A glutamate on a helix near the C terminus of lachrymatory-factor synthase, from the grass subfamily Pooideae, is held by both chains of the antibody Fv considered here. All structures and binding changes come from computation, and none has been measured in the laboratory.

Target: MEKVTQESEQQAWQGAVEALLPSTPAAAAWPHLASFCALHRYLSGVDVCERVAGEDGHPGCVRYVASRAAPAPGEEDQDQHEAAPAAIATWAREELLELDDAARRLSYAVVGSNMGFGRYVATMMVVEEETEAAGCKLVWEFECEPVQGWSRDGLVGYLETTVKSMAARIVEAAAD

Starting Fv: VH: QVQLVQSGAEVKKPGSSVKVSCKASGYTIRTVGMHWVRQAPGQGLEWIGYIAAFNDLIEYNQKFKDKATITADESTNTAYMELSSLRSEDTAVYYCARLRGKDNYWGQGTLVTVSS VL: DIQMTQSPSTLSASVGDRVTITCSASSSVYKLHWYQQKPGKAPKLLIYTASKLASGVPARFSGSGSGTEFTLTISSLQPDDFATYYCHQSDSGSRTFGQGTKVEVK

In silico complex, binder last:
């Protein structure tokens, strides 16, 4: 019988991904990241982003983020949508743990999800490059238990794509 | 001063391909994203896609993901959009654009005509 | 995709008129922009993020609205303002435009 080892480290996953914002000062980028309950403005795959507890921008604030299923072929024809919105496909509740405007850093934890998350904590920050003219970068650090239904490399790849997409949309929003 | 200058008009047969160029001056294309937008005759504007070379990111409107290929050549400061398997419905003016909040610059447009 | 519907499709007006064009979105939009386009020319940005006036745009242009309903207003129409106007959302990945509103001489 193959031994089930609880003594082996679960291979807790940790890492960091980053994206460049070479045309954007850190001070211009940070307010967009710090808008904790407005995540959907910067991620095209997020259909719902709502505050469900606490005060926005303060530790203890919880955001509900969700994506709806795309209509299946033929569902649009049936008028089966009788004014009801499309079903939620994936969701997470994320609690803000810290937001530090001076450090341009926030951290949050997943506190509920249907995407296989156990313990998951992330830190996101905007970091100045060596010169102000070089702009900034967005850094997304994470530590978690293995995510059900995922590989570590799969999660890292998803986070890499996501942070780059966020950065591009922040660059567009911050040119003010 | 920022300028975007596109390649000239093209007349193409159905089933062929075309590659439209957009040469930037006054900035380096790696530092700011480049959008592509089309306008069929007498019609409105449609967003095709976006390249953010600074992160090696390319995003497409789902409608165009199998039609358009967006690239950039940083050594010539030129963005490209290639359209494949051309159909008469692809007849349009194609624009490149730098769209960043109030920072908004458009190329002059490239007419692509697809006819047999 | 967020659908953008403009009203009216065509508007006849005289110099000096107050012109109002509306844009309705199928779901909430934050980054809503207004463009002007004349025949044979690229679009020109007028208003970004619902209400902010672009550089070099005359003060007679203004934008308002939030959520799903937005308005472009020209307070006193000038000869240079006969053109087609588009709303554009850049919140979603598809980045949709309205179908356009042509403002013509009455």
């Amino acid at each position: 019988m193959e031994k089930v080892t609880q003594e082996s480290e679960q291979q807790a996953w940790q890492g960091a991904v980053e994206a460049l914002l070479p045309s954007t000062p850190a001070a211009a980028a940070w307010p967009h990241l710090a808008s904790f309950c407005a995540l959907h403005r910067y991620l095209s795959g997020v259909d719902v982003c709502e505050r469900v507890a606490g005060e926005d921008g303060h530790p203890g604030c919880v955001r509900y983020v969700a994506s709806r299923a795309a209509p299946a072929p033929g569902e649009e024809d049936q008028d089966q949508h009788e004014a009801a919105p499309a079903a939620i496909a994936t969701w997470a509740r994320e609690e803000l743990l810290e937001l530090d405007d001076a450090a341009r850093r926030l951290s949050y934890a997943v506190v509920g999800s249907n995407m296989g998350f156990g313990r998951y904590v992330a830190t996101m920050m905007v970091v100045e490059e060596e010169t102000e003219a070089a702009g900034c970068k967005l850094v997304w650090e994470f530590e978690c238990e293995p995510v059900q239904g995922w590989s570590r490399d799969g999660l890292v790849g998803y986070l890499e794509t996501t942070v780059k997409s966020m950065a591009a949309r922040i660059v567009e929003a911050a040119a003010d | 001063q920022v300028q975007l200058v596109q390649s000239g008009a093209e007349v193409k047969k159905p089933g062929s391909s075309v590659k439209v160029s957009c040469k930037a001056s006054g900035y380096t294309i790696r530092t700011v994203g480049m959008h592509w937008v089309r306008q069929a005759p007498g019609q409105g504007l449609e967003w095709i896609g976006y390249i953010a070379a600074f992160n090696d990111l390319i995003e497409y409107n789902q409608k165009f993901k199998d039609k358009a290929t967006i690239t950039a050549d940083e050594s010539t400061n030129t963005a490209y959009m290639e359209l494949s398997s051309l159909r008469s419905e692809d007849t349009a003016v194609y624009y490149c654009a730098r769209l960043r909040g109030k920072d908004n610059y458009w190329g002059q447009g490239t007419l692509v005509t697809v006819s047999s | 995709d967020i659908q953008m519907t403009q009203s009216p499709s065509t508007l006849s007006a005289s110099v000096g008129d107050r012109v109002t064009i509306t844009c309705s979105a199928s779901s909430s939009v934050y980054k809503l922009h207004w463009y002007q386009q004349k025949p044979g020319k690229a679009p020109k940005l007028l208003i970004y993020t619902a209400s902010k006036l672009a550089s070099g745009v005359p003060a007679r242009f203004s934008g308002s609205g939030s959520g799903t309903e937005f308005t472009l207003t020209i307070s006193s129409l000038q000869p240079d303002d006969f053109a087609t106007y588009y709303c554009h959302q850049s919140d979603s990945g598809s980045r949709t435009f309205g179908q356009g509103t042509k403002v013509e001489v009455k």

Antibody residues are marked HC (heavy chain) or LC (light chain) and numbered sequentially along each chain; unmarked residues belong to the target. The glutamate, Glu172, hydrogen-bonds to HC His35 and forms a salt bridge with LC Arg95. CDR-H2 lies against the same helix at Lys164, Ser165 and Ala168, while CDR-L1 reaches Arg41. Each variant is compared with the parent, the best design up to that point.

HC Asn55Val leaves predicted binding unchanged. The CDR-H2 asparagine touches Ala19, Leu20 and Lys164 and hydrogen-bonds to the Leu20 backbone, whereas valine keeps only Lys164. The HC Glu59 salt bridge to Arg169 also goes, but new contacts with Pro22 and Val171 may compensate.

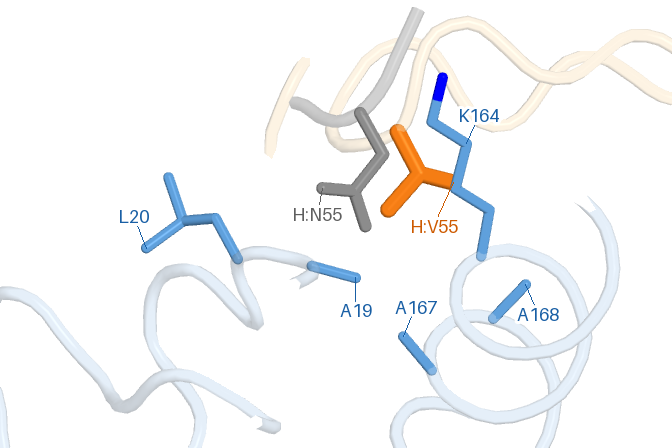
HC Asn55Val near Ala19, Leu20 and Lys164, with the old side chain gray, the new one orange and target residues blue. Dashes in these pictures mark polar contacts in a single prediction; a bond that most other predictions lack is treated as absent in the text.

HC Asn55Asp also comes out level in the prediction. Aspartate has nearly the shape of asparagine, retains its contacts and adds a backbone hydrogen bond to Lys164. Its charge forms no salt bridge with that lysine.

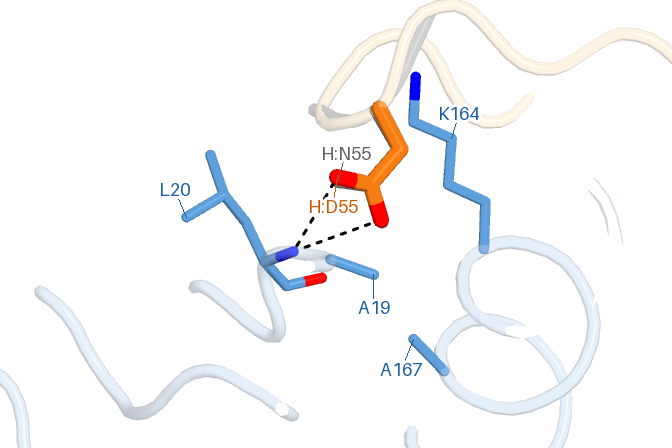
HC Asn55Asp beside Ala19, Leu20 and Lys164.

With HC Leu57Tyr, predicted binding improves. Leucine at this CDR-H2 position rests on Lys164 and Ser165, and tyrosine extends the contact to Thr161, while HC Asn55 gains a backbone hydrogen bond to Lys164. The broad ring probably covers the helix surface more fully. This variant becomes the parent.

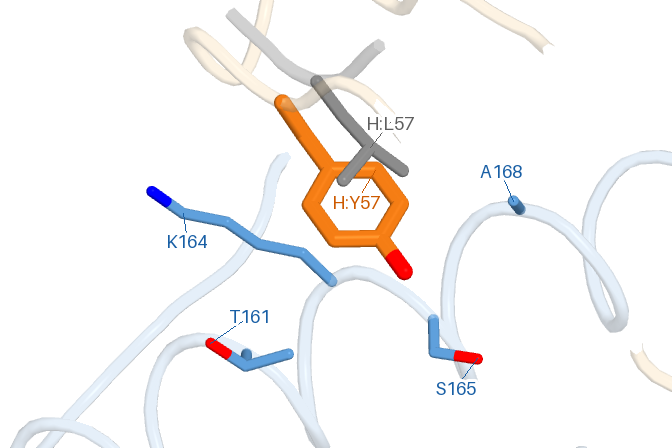
HC Leu57Tyr against Thr161, Lys164 and Ser165.

HC Asn55Ser is a much poorer predicted binder. Serine touches only Lys164, giving up Ala19, Leu20 and both hydrogen bonds, and HC Tyr57 leaves Thr161. Valine shed the Ala19 and Leu20 contacts without penalty in the earlier parent, so their loss is an incomplete explanation; serine may also be too small.

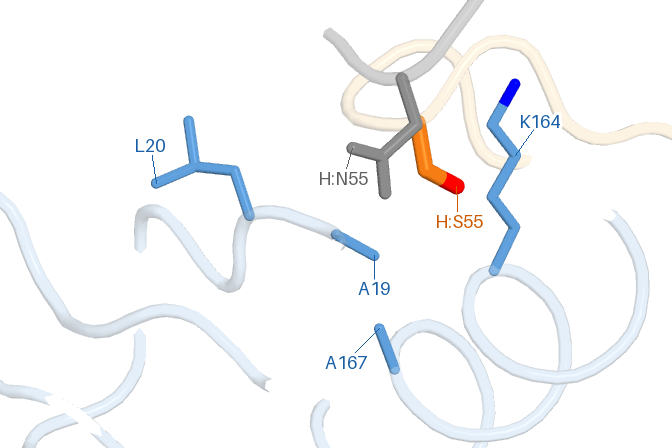
HC Asn55Ser near Ala19, Leu20 and Lys164.

LC Asp91Glu, in CDR-L3, makes no appreciable difference to the prediction. Both acids lie against Arg41 and hydrogen-bond to Arg169 through their backbone. Nearby, LC Lys31 trades its hydrogen bond to the Arg41 backbone for a salt bridge with Asp176.

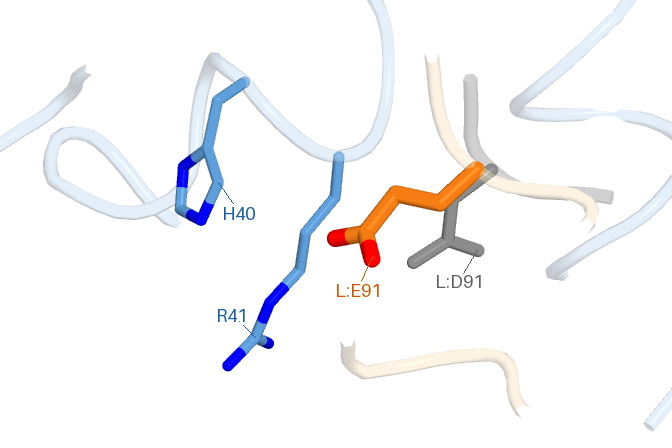
LC Asp91Glu beside His40 and Arg41.

HC Asn55Ile is predicted to destabilize the complex markedly. Isoleucine keeps the packing and backbone hydrogen bond at Lys164 but loses Ala19 and Leu20, and contacts with Thr161, Val171 and Ala173 disappear elsewhere. Its branched bulk may disturb how the Fv sits on the helix.

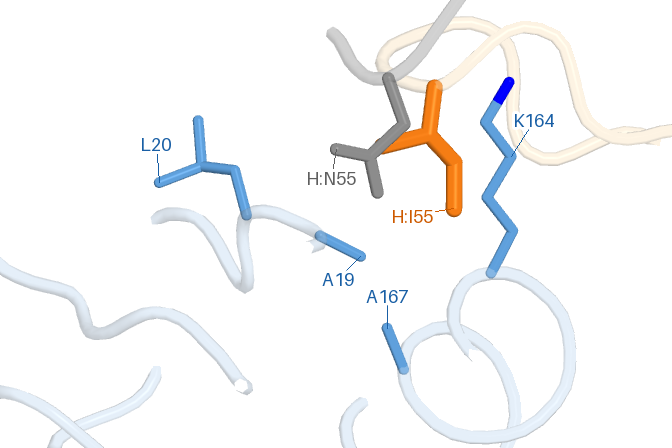
HC Asn55Ile near Ala19, Leu20 and Lys164.

Predicted binding holds steady with LC Tyr48Asp. The framework tyrosine leans on Asp176, and its replacement puts two negative charges close together while LC Thr49 loses a hydrogen bond to the same residue. Because Asp176 ends the target chain, it may be mobile enough to tolerate this.

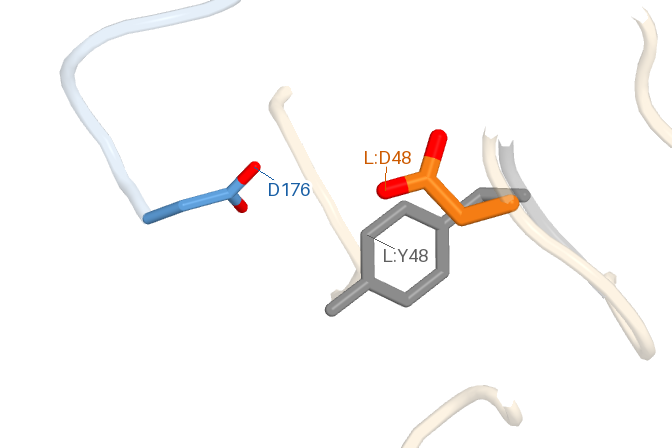
LC Tyr48Asp near Asp176, with the old binder laid onto the new pose.

HC Tyr57Ser falls far behind in the prediction. Of the ring's contacts with Thr161, Lys164 and Ser165, only Lys164 remains, and HC Asn55 comes away from Ala19 and Leu20. The order of tyrosine, then leucine, then serine suggests that this position rewards a large packing surface, for which a hydroxyl alone is no substitute.

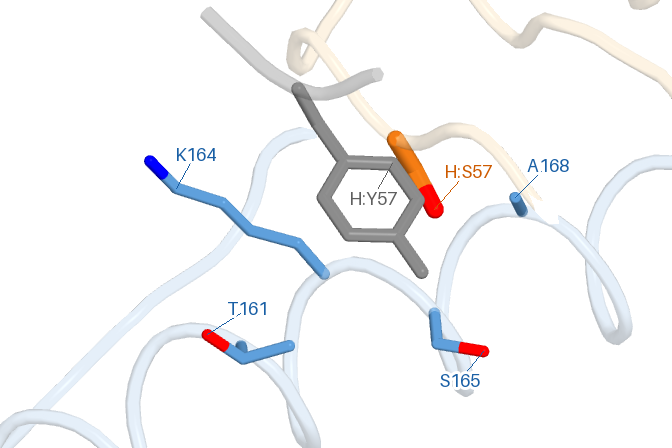
HC Tyr57Ser near Thr161, Lys164 and Ser165.

LC Ser92Pro comes out ahead in the prediction. The CDR-L3 serine offers a backbone hydrogen bond to Arg169, whereas proline packs against Arg41, Tyr42 and Arg169. The pose shifts: HC Tyr57 moves from Thr161 to Ala168, and LC Lys31 and LC Asp91 each lose a hydrogen bond. Proline's ring plausibly suits the hydrocarbon stems of the arginines and may stiffen the loop. The edit is carried forward.

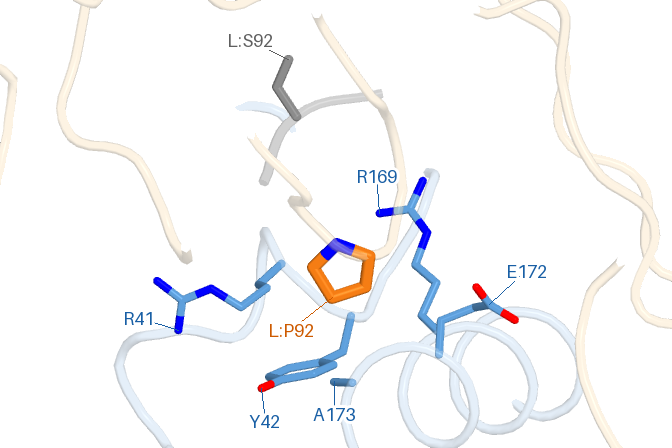
LC Ser92Pro among Arg41, Tyr42 and Arg169, with the old binder laid onto the new pose.

HC Asn104Asp is neutral for predicted binding. Neither side chain at this CDR-H3 position makes a lasting contact with the target, and the loss of HC Arg100 packing on Glu172 carries no evident cost.

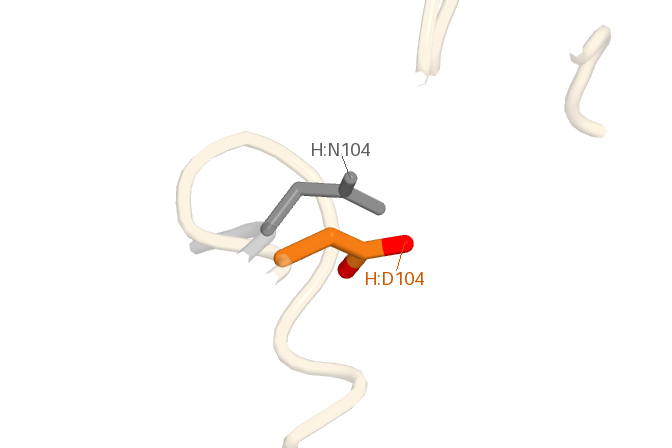
HC Asn104Asp, with no target residue close enough to be drawn.

HC Thr31Ile, in CDR-H1, neither raises nor lowers predicted binding. Threonine only grazes Pro22, Ser23 and Val171, while isoleucine settles against Ser23. A small polar loop residue probably offers little nonpolar surface to bury.

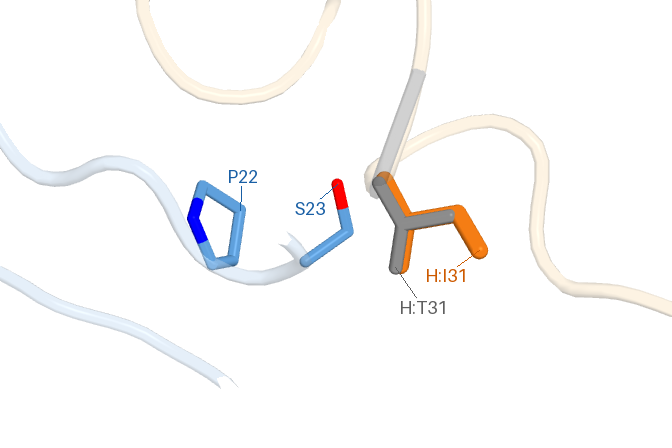
HC Thr31Ile beside Pro22 and Ser23.

HC Asn55Val, made in the present parent, is predicted to stabilize the complex. Here the asparagine has already left Ala19 and Leu20 and meets only Lys164, by packing and a hydrogen bond to its backbone. Valine keeps the packing, and HC Phe54 gains Ala167. An edit that was neutral at first thus helps after HC Leu57Tyr + LC Ser92Pro, perhaps because the shifted pose leaves it less to give up. It joins the parent.

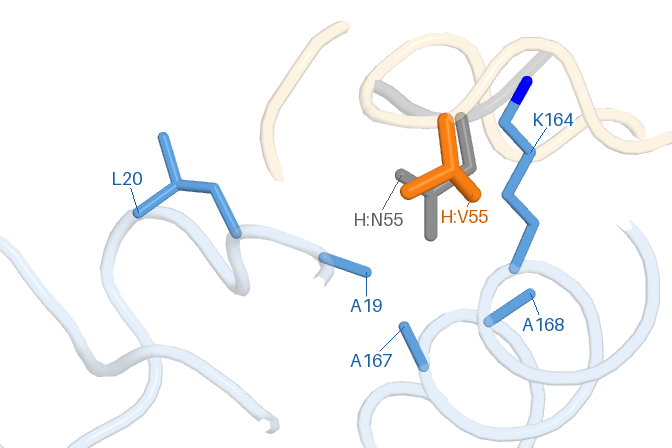
HC Asn55Val near Lys164, Ala167 and Ala168.

LC Pro92Arg sharply reduces predicted binding. Proline lies on Arg41 and Arg169, but arginine leaves both for His40. The heavy chain gains some contacts while CDR-H1 loses its hold on Ser23, Val171 and Glu172. Repulsion from the two target arginines is a likely cause, together with loss of the proline ring.

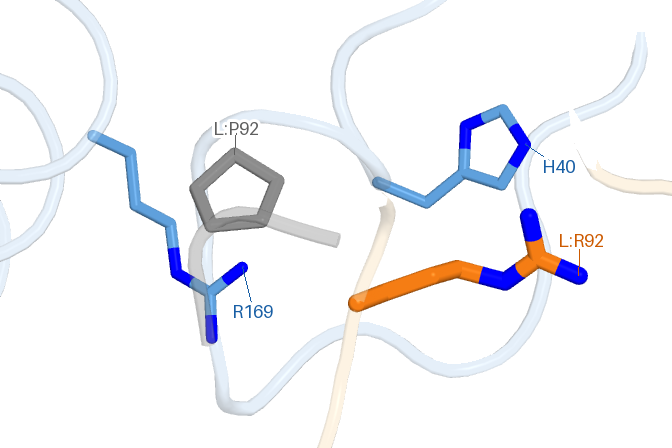
LC Pro92Arg near His40 and Arg169, with the old binder laid onto the new pose.

LC Gly93Asp is on a par with the parent as a predicted binder. The CDR-L3 glycine scarcely reaches Arg41 and Arg169. Aspartate lies against Arg41 without forming a salt bridge, and any benefit may be cancelled as LC Arg95 loses its own to Glu172.

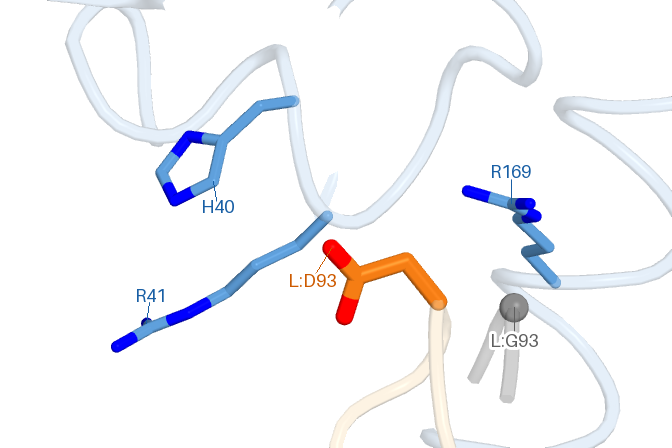
LC Gly93Asp near His40, Arg41 and Arg169.

HC Val55Ile is a poorer predicted binder. The extra carbon adds Ala168 to the Lys164 contact, but HC Arg100 no longer packs on Val171. Isoleucine is unfavorable here in both parents, which suggests limited room beside the helix.

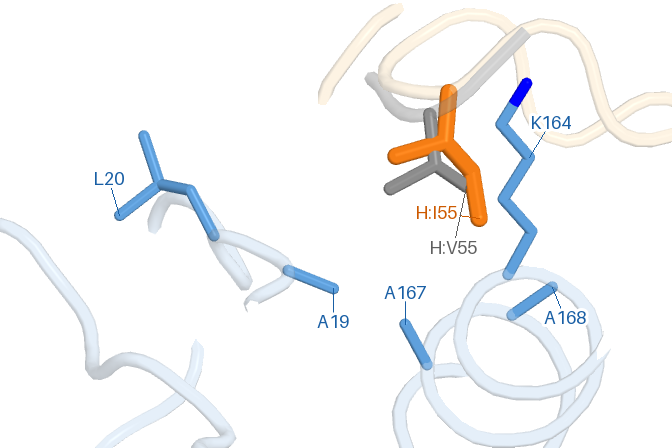
HC Val55Ile beside Lys164 and Ala168.

The best design is HC Asn55Val + HC Leu57Tyr + LC Ser92Pro. It is a far better predicted binder than the starting Fv, and its interface is modelled with confidence.

Final Fv: VH: QVQLVQSGAEVKKPGSSVKVSCKASGYTIRTVGMHWVRQAPGQGLEWIGYIAAFVDYIEYNQKFKDKATITADESTNTAYMELSSLRSEDTAVYYCARLRGKDNYWGQGTLVTVSS VL: DIQMTQSPSTLSASVGDRVTITCSASSSVYKLHWYQQKPGKAPKLLIYTASKLASGVPARFSGSGSGTEFTLTISSLQPDDFATYYCHQSDPGSRTFGQGTKVEVK

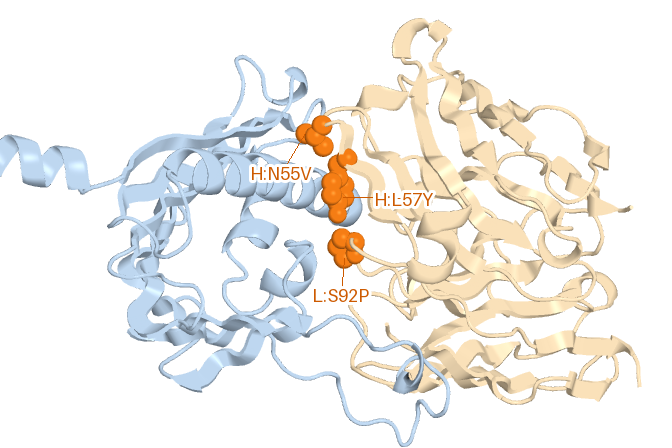
The final complex, with the target pale blue, the binder pale orange and the side chains that differ from the start as orange spheres.

The predictions favor a binder that covers the helix from Lys164 to Ala173 with nonpolar side chains of the appropriate size and pairs its charges. In the final model, Glu172 is held by HC His35, the HC Gly33 backbone and LC Arg95, and Arg169 by HC Glu59. HC Phe54 covers Pro22, Ala167, Ala168 and Val171, and HC Arg100 lies along Val171, Glu172 and Ala175. These binder residues were never varied, so their importance is inferred from contacts alone.

Among the edited positions, the predictions favor a large aromatic at HC 57 over Ser165 and Ala168, proline at LC 92 against Arg41 and Arg169, and, with those in place, a compact valine at HC 55 on Lys164. They disfavor serine at either CDR-H2 position, isoleucine at HC 55 and arginine at LC 92. The acidic substitutions tried bring no predicted gain, even beside a target lysine or arginine.